# Substitutions in a minibinder against arsenate reductase ArsC

The target was arsenate reductase ArsC from a Rhodothermales bacterium.

Target sequence: MPNPTVLFVCTHNSARSQLAEALLRHDHGDRFESFSAGTEETRVKPEALTVLEEIGVDTSPLFSKTVDRFVEEPADYVITVCDAAGEACPWLPARVKLVHHGFEDPSNETSSPEARVEAFRKTRDEIRGWLEETFSGEVPQL

Starting binder sequence: QELRKYMKQMEDYYEQQLNEEAKKLEKSGLDGKEAEKEYKKFKKKMEKIYEKISKAFERKLKKQQQ

Predicted starting complex, target first:
């Protein structure tokens, strides 16, 4: 019996959705299979890798990818994570539930390298807290 | 049956996102003209996404039912 699948979606699949994928896999991977995707193939932001690695999260499986495969095989849960003003986040149908839960884009922080990493760290912690509330039980609280 | 479920899910999600963006714009401090302009811009982006994904999904499910 395979674990339920969870897909996090944002346009570029470079920061927020990658953080969510990695954190769900790290904290709840025994019960859920985690993925992320976007509509544009880009690169995982180095700051996302940094803030995951500093708390011991495995980043080796992370890469930016498009949603094409998830049209063919829908995930059980689809969560759209974009939330900047006017940001139109792509979505896909889900076998069980399609929801939106947005997070602020840490890539918007450009004042210094240190401030930027701190913005990614804050977003990481916000995502991790929400994932704990949502996925700590057998059935996601969506 | 399965196609109807997915299409309804996608339509409900689309409408929910349009409503949420309208609420954000009401709270944004933009004047009514600027808020309407931003809403239409957002809606146009969402329509493009909706059309692309729903067509792809409809084609896949209709093939599976044949």
């Amino acid at each position: 019996m395979p674990n339920p699948t969870v897909l996090f979606v944002c346009t570029h699949n470079s920061a927020r959705s990658q953080l969510a994928e990695a954190l769900l896999r790290h904290d709840h991977g025994d019960r859920f299979e985690s993925f992320s995707a976007g509509t544009e193939e880009t690169r995982v932001k180095p700051e996302a890798l940094t803030v995951l690695e500093e708390i011991g999260v495995d980043t080796s499986p992370l890469f930016s990818k498009t949603v094409d495969r998830f049209v063919e095989e829908p995930a059980d849960y689809v969560i759209t994570v974009c939330d900047a003003a006017g940001e139109a986040c792509p979505w896909l149908p889900a076998r069980v539930k399609l929801v939106h839960h947005g997070f602020e884009d840490p890539s918007n922080e450009t004042s210094s390298p240190e401030a930027r990493v701190e913005a990614f760290r804050k977003t990481r912690d916000e995502i991790r807290g929400w994932l704990e509330e949502t996925f700590s039980g057998e059935v996601p609280q969506l | 049956q399965e196609l109807r479920k997915y299409m309804k899910q996608m339509e409900d999600y689309y409408e929910q996102q349009l409503n949420e963006e309208a609420k954000k714009l009401e709270k944004s401090g933009l004047d009514g003209k600027e808020a309407e302009k931003e809403y239409k811009k957002f809606k146009k982006k969402m329509e493009k996404i909706y059309e692309k994904i729903s067509k792809a999904f409809e084609r896949k499910l209709k093939k599976q039912q044949q």

All structures and effects described here came from computational prediction, and none was measured.

## Variant 1

Lys45Arg/Met46Val/Ile49Gly, in the binder's second helix, reduced predicted binding. Met46 and Ile49 had covered the target's Ala88 and Trp91, with Ile49 also reaching Pro90. Val46 only grazed Ala88, and Gly49 made no lasting contact. Arg45 gained a hydrogen bond to the backbone of target Gly86, but this probably could not repay the loss of buried nonpolar surface.

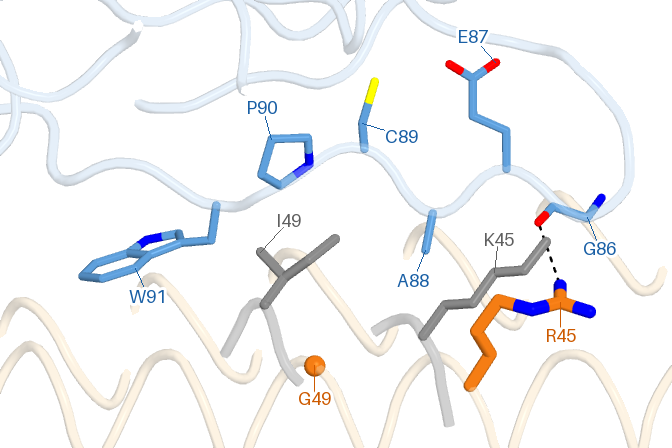
Lys45Arg and Ile49Gly beside target Gly86 to Trp91, with old side chains in gray, new ones in orange and target residues in blue. Each close-up shows one of several predicted models, with close polar atoms joined by dashes; some don't hold up in repeat predictions, and the text doesn't count them.

## Variant 2

With Tyr6Met/Gln9Phe/Ala56Val, computed binding went down. In the first helix, Met6 exchanged contact with target Arg95 for Pro74. Phe9 still lay against target Pro93 and Leu98, but lacked the amide that had hydrogen-bonded to the Ala94 backbone, and binder Tyr13 lost its bond to target Thr80. These polar losses may have outweighed gains on the second helix, where Val56 met target Asp68 and Val71.

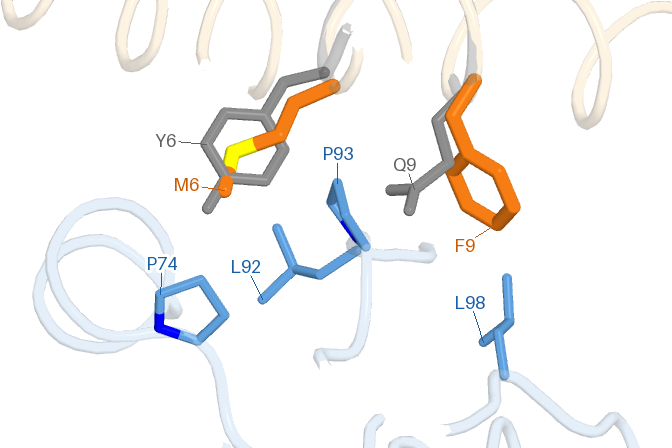
Gln9Phe and Tyr6Met near target Pro74, Pro93 and Leu98, with the old binder overlaid on the new pose.

## Variant 3

Tyr13Ile/Met46Ile/Lys60Arg made the modelled interaction much weaker. In the first helix, Tyr13 had hydrogen-bonded to target Thr80 and rested its ring among Trp91, Leu98, Val99 and His100. In the second, Lys60 had bonded to the backbone of target Val71 and Glu72. Isoleucine offers neither a ring nor a polar group, which may have mattered at position 13, but the variant could not be placed reliably enough to tell.

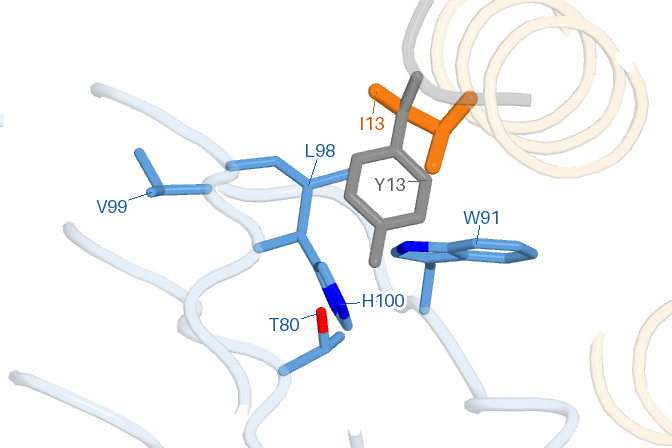
Tyr13Ile among target Thr80, Trp91, Leu98, Val99 and His100.

## Variant 4

Predicted binding fell sharply with Lys5Glu/Gln9Val/Tyr14Met, all in the first helix. Lys5 had had no regular partner, whereas Gln9 had bonded to the backbone of target Ala94 and Tyr14 had leaned on target Trp91. No dependable arrangement of the complex emerged. Valine's short, branched side chain cannot hydrogen-bond and suits helices poorly, making it one plausible contributor.

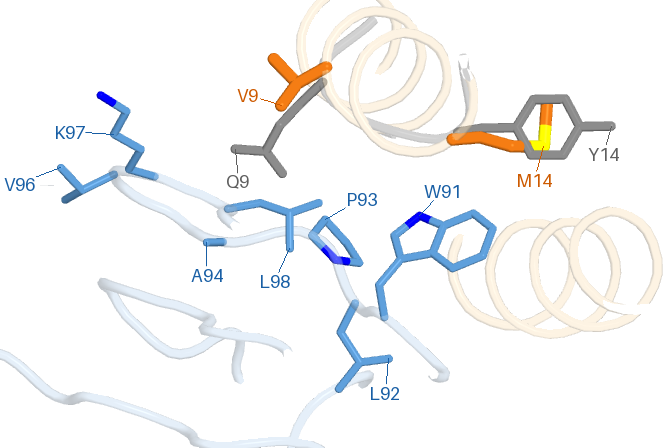
Gln9Val and Tyr14Met near target Trp91, Pro93, Ala94 and Leu98, with the variant overlaid on the earlier pose.

## Variant 5

Lys5His/Met10Glu/Ala56Met greatly reduced predicted binding, and the binder's position became uncertain. Met10, in the first helix, had rested against target Trp91 and Pro93. A carboxylate there would probably have had to shed water with no positive charge to compensate. The bulkier Met56, at a position beside target Val71, could also have contributed.

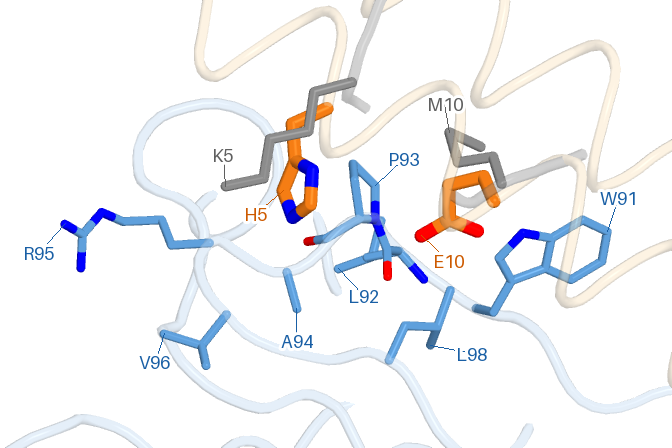
Met10Glu and Lys5His near target Trp91, Pro93 and Arg95, with the variant superimposed on the earlier pose.

## Variant 6

Gln9Met/Met10Ser/Lys24Arg, all in the first helix, improved predicted binding. Met9 gave up glutamine's hydrogen bond but laid a flexible, nonpolar chain across target Pro93, Ala94 and Leu98. Ser10 replaced methionine's packing with a hydrogen bond to target Trp91, suggesting that a small, uncharged polar group suited that site. Arg24 lay against target Ala85, whereas lysine had formed a salt bridge with Asp83. No substitution could be credited alone, and all three were carried forward.

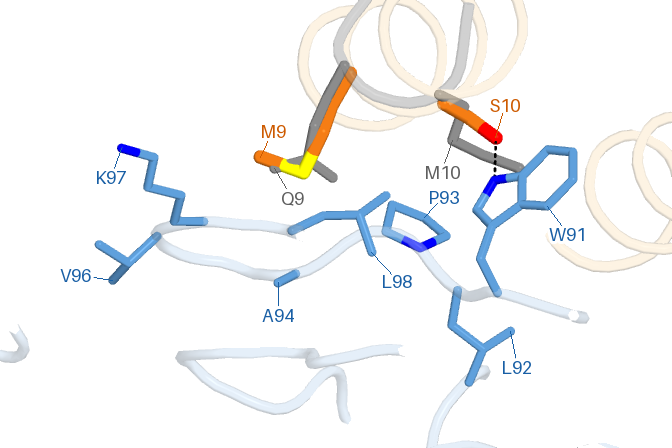
Gln9Met and Met10Ser beside target Trp91, Pro93, Ala94 and Leu98.

## Variant 7

Computed binding went up with Phe42Tyr/Glu47Asp/Lys63Arg in the second helix. Tyr42 covered target Gly86, Glu87 and Ala88 just as phenylalanine had, and position 47 remained outside the interface. The clearest difference was Arg63, which formed a salt bridge with target Glu72 where lysine had found no stable partner. That charge pair was a likely source of the gain, though it was not tested separately. This variant became the best design so far.

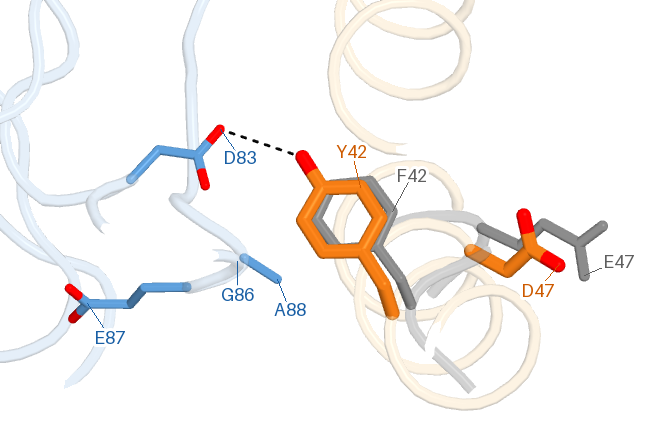
Phe42Tyr and Glu47Asp, shown with target Asp83, Gly86, Glu87 and Ala88.

## Variant 8

The modelled interaction became far weaker with Met9Glu/Tyr13Asp/Tyr42Gln. The binder shifted, leaving both new carboxylates against target Trp91, and binder Ser10 lost its hydrogen bond to that residue. Two acids a helical turn apart probably made a poor cover for an indole ring. Gln42 also only skimmed the target's Gly86 to Ala88 loop, where tyrosine had supplied a broad, flat face.

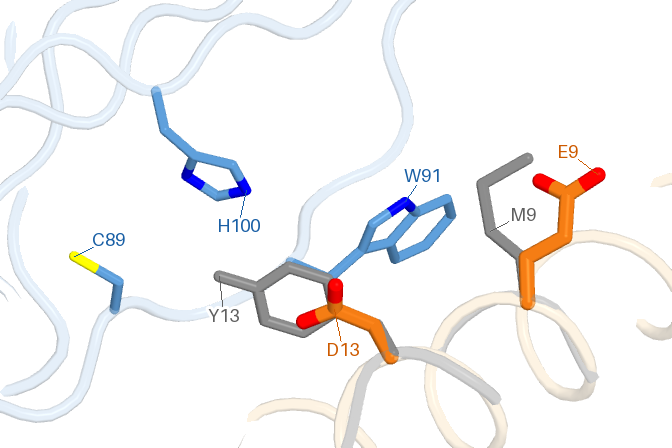
Tyr13Asp and Met9Glu near target Cys89, Trp91 and His100, with the old binder overlaid on the new pose.

## Variant 9

Met9Tyr/Lys45Met/Ile53Met sent computed binding steeply down. In the best design so far, these positions had touched the target's Pro93 region, Ala88 and Trp91, respectively. A rigid tyrosine may have fitted poorly where Met9 could bend, but without a trustworthy model of the complex the cause remained open.

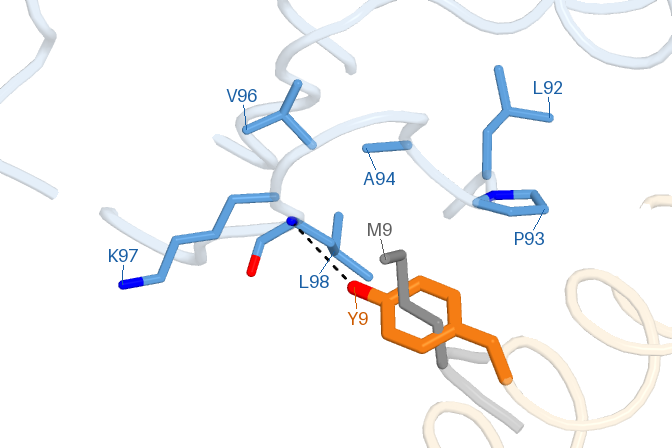
Met9Tyr beside target Pro93, Ala94, Val96 and Leu98.

## Variant 10

Tyr13Gln/Ile53Met/Ala56Val brought a large reduction in predicted binding. Gln13 kept the hydrogen bond to target Thr80 and contact with Trp91 and Leu98, but no longer reached Val99 or His100. Met53 stayed on target Trp91 and added Leu92, while Val56 stayed on Val71. These modest changes did not readily explain so large a drop, although they showed that keeping the Thr80 bond was not sufficient.

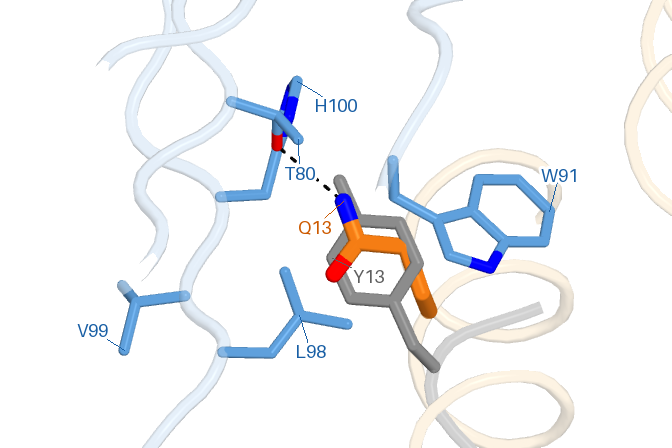
Tyr13Gln among target Thr80, Trp91, Leu98, Val99 and His100.

## Variant 11

With Arg24Tyr/Tyr42Leu/Ala56Gly, the modelled interaction weakened greatly. Tyr24 preserved contact with target Ala85, but Leu42 merely brushed Gly86 and Glu87, suggesting that this target loop preferred an aromatic ring. Gly56 lost alanine's contact with target Val71, and binder Lys60 lost its bond to the Val71 backbone. Glycine's flexibility may also have loosened the second helix.

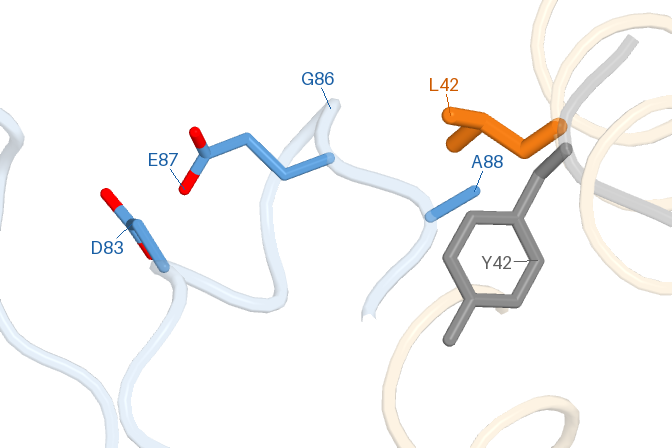
Tyr42Leu beside target Asp83, Gly86, Glu87 and Ala88.

## Variant 12

Predicted binding was much reduced by Met9His/Ile53Thr/Arg63Glu. New hydrogen bonds reached the target backbone, from His9 to Ala94 and Val96 and from Thr53 to Trp91. Such bonds largely replace bonds to water, so they may not have offset the lost hydrophobic packing. Glu63 also abolished the salt bridge to target Glu72 and put a like charge in its vicinity.

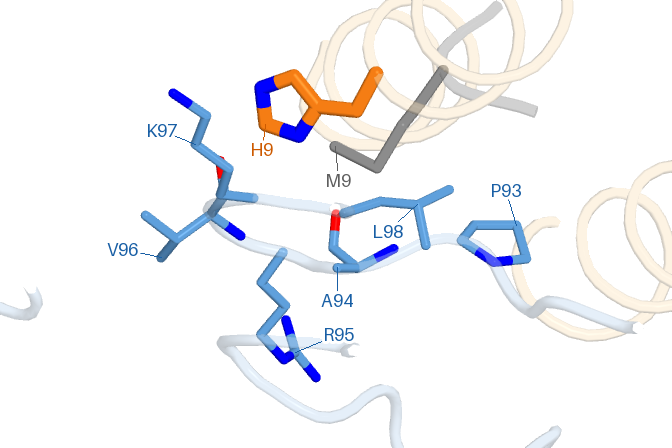
Met9His alongside target Pro93 to Leu98.

## Variant 13

Lys5Ala/Tyr6Arg/Phe57Met lowered computed binding. Ala5 could not keep the hydrogen bond that lysine made to the backbone of target Arg95 in the best design so far. Arg6 retained target Pro74 and Pro93 but lost Ala94 and Arg95, perhaps through repulsion between the arginines. In the second helix, Met57 held target Pro93 without reaching Val71. Any of these losses could have contributed.

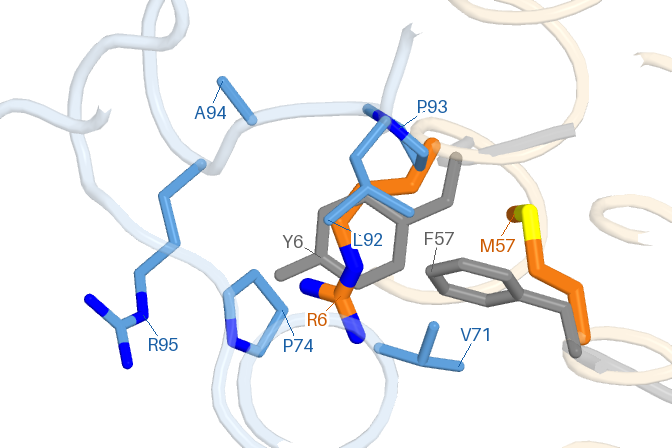
Tyr6Arg and Phe57Met near target Val71, Pro74, Pro93 and Arg95.

## Variant 14

Met9Ala/Tyr13Asp/Gln17Asn left the modelled interaction far weaker. Side chains on successive turns of the first helix were shortened together, and the binder moved. Ala9 and Asn17 made no persistent contacts, while Asp13 sat against target Trp91 and binder Ser10 lost its hydrogen bond. As in variant 8, a negative charge on the indole was probably unfavorable, here compounded by thinner packing.

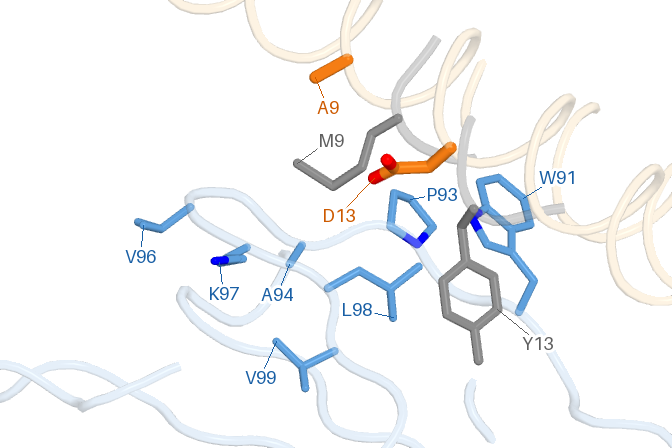
Tyr13Asp and Met9Ala near target Trp91, Pro93, Leu98 and Val99.

## Variant 15

Predicted binding was essentially unchanged by Glu21Arg/Arg24Lys/Phe57Leu. Position 21 hardly reached target Gly86 with either charge. Lys24 let go of target Ala85, and Leu57 kept target Pro93 while losing Val71. Those lost contacts appeared dispensable, unless opposing effects cancelled. The substitutions were not carried forward.

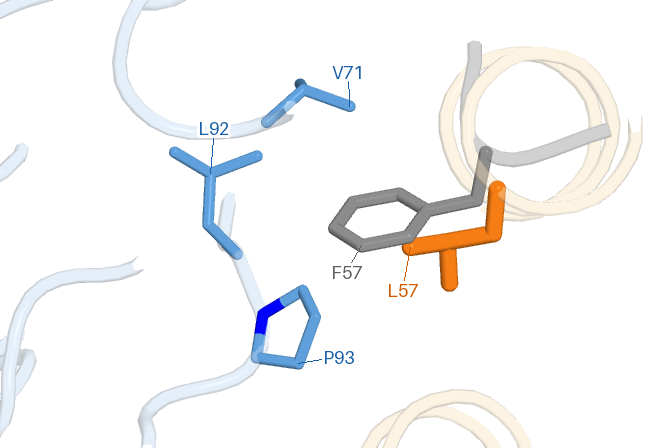
Phe57Leu beside target Val71, Leu92 and Pro93.

## Variant 16

Computed binding declined with Ile49Val/Ala56Val/Phe57Leu in the second helix. Val49, a carbon shorter than isoleucine, kept target Pro90 and Trp91 but lost Ala88. Val56 added bulk against target Val71 without finding a new partner. Because Leu57 had been tolerated in variant 15, the two valines were the likelier causes.

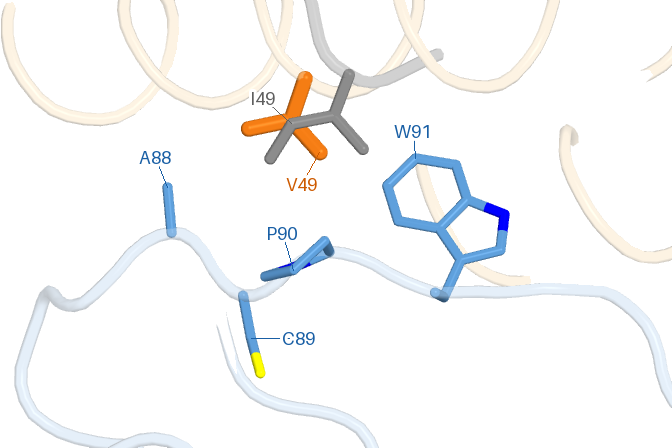
Ile49Val beside target Ala88, Cys89, Pro90 and Trp91.

## Variant 17

Gln17Ile/Tyr42Phe/Ile53Leu weakened the modelled interaction. Ile17 still touched target His100, Phe42 kept tyrosine's partners, and Leu53 extended from target Trp91 to Leu92 and Pro93. Binder Tyr6 lost target Ala94, but that had also happened without penalty in variant 15. The contacts therefore offered no clear explanation.

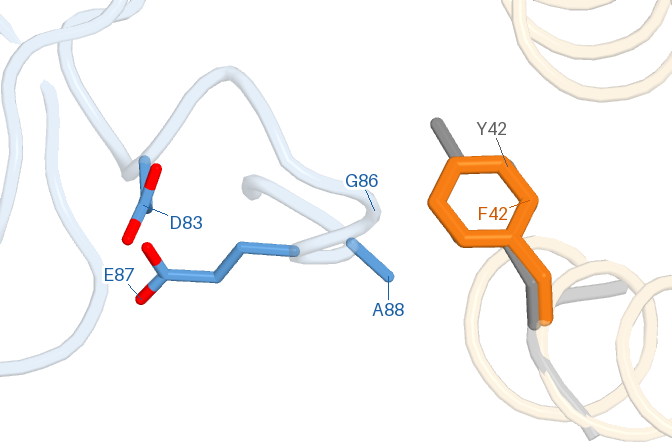
Tyr42Phe beside target Asp83, Gly86, Glu87 and Ala88.

## Variant 18

With Tyr6Glu/Tyr13Asn/Tyr42Phe, predicted binding improved. The binder settled into a different position, where Glu6 touched only target Pro93 and Asn13 only target Trp91. Binder Met9 left target Pro93, Ala94 and Leu98 to join Ser10 and Asn13 against the tryptophan, and binder Gln17 hydrogen-bonded to the backbone of target Cys89. Phe42 kept its loop contacts.

Removing two bulky rings may have let the first helix settle around Trp91, with asparagine avoiding the charge that aspartate had brought. The substitutions were not separated, however, and the Cys89 bond had also appeared in variants 8 and 10. All three substitutions were kept.

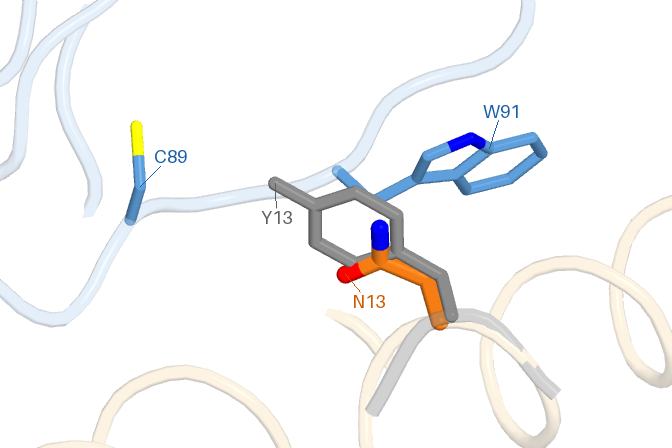
Tyr13Asn near target Cys89 and Trp91, with the old binder overlaid on the new pose.

## The final design

Variant 18 was the best overall, with predicted binding far stronger than at the start and a confidently modelled interface. It carried Tyr6Glu/Gln9Met/Met10Ser/Tyr13Asn/Lys24Arg/Glu47Asp/Lys63Arg, while position 42 had returned to phenylalanine.

Final binder sequence: QELRKEMKMSEDNYEQQLNEEAKRLEKSGLDGKEAEKEYKKFKKKMDKIYEKISKAFERKLKRQQQ

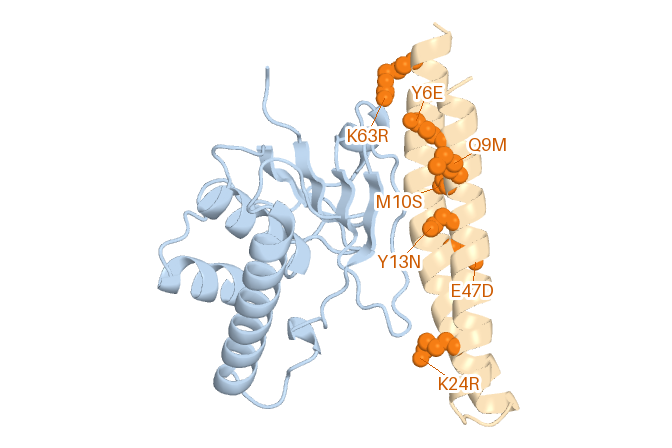
The final complex, with the target in pale blue, the binder in pale orange and side chains that differ from the start as orange spheres.

## What ArsC wanted from a binder

On the first helix, the predictions favored uncharged side chains around target Trp91: a flexible Met9, a small Ser10 and a short polar Asn13, with Gln17 bonding to the target backbone nearby. Asn13 was seen only alongside Glu6 in a shifted binder, so it may depend on that setting.

On the second helix, they favored an aromatic ring at position 42 and the nonpolar Met46, Ile49 and Ile53 along the target's Gly86 to Pro90 loop. A small Ala56 and a hydrophobic residue at 57 covered the target's Val71 and Pro93 region. Positive side chains met the acidic edge, with binder Lys52 and Arg59 pairing with target Asp68, and Arg63 with target Glu72, while binder Lys60 bonded to the adjacent target backbone.

The predictions argued against acids at binder positions 9, 10, 13 and 63, losing the ring at 42, shortening Ile49, and the replacements tried for Ile53 and Ala56. Because substitutions always came in groups, these preferences were inferred from patterns and were not established for any single residue.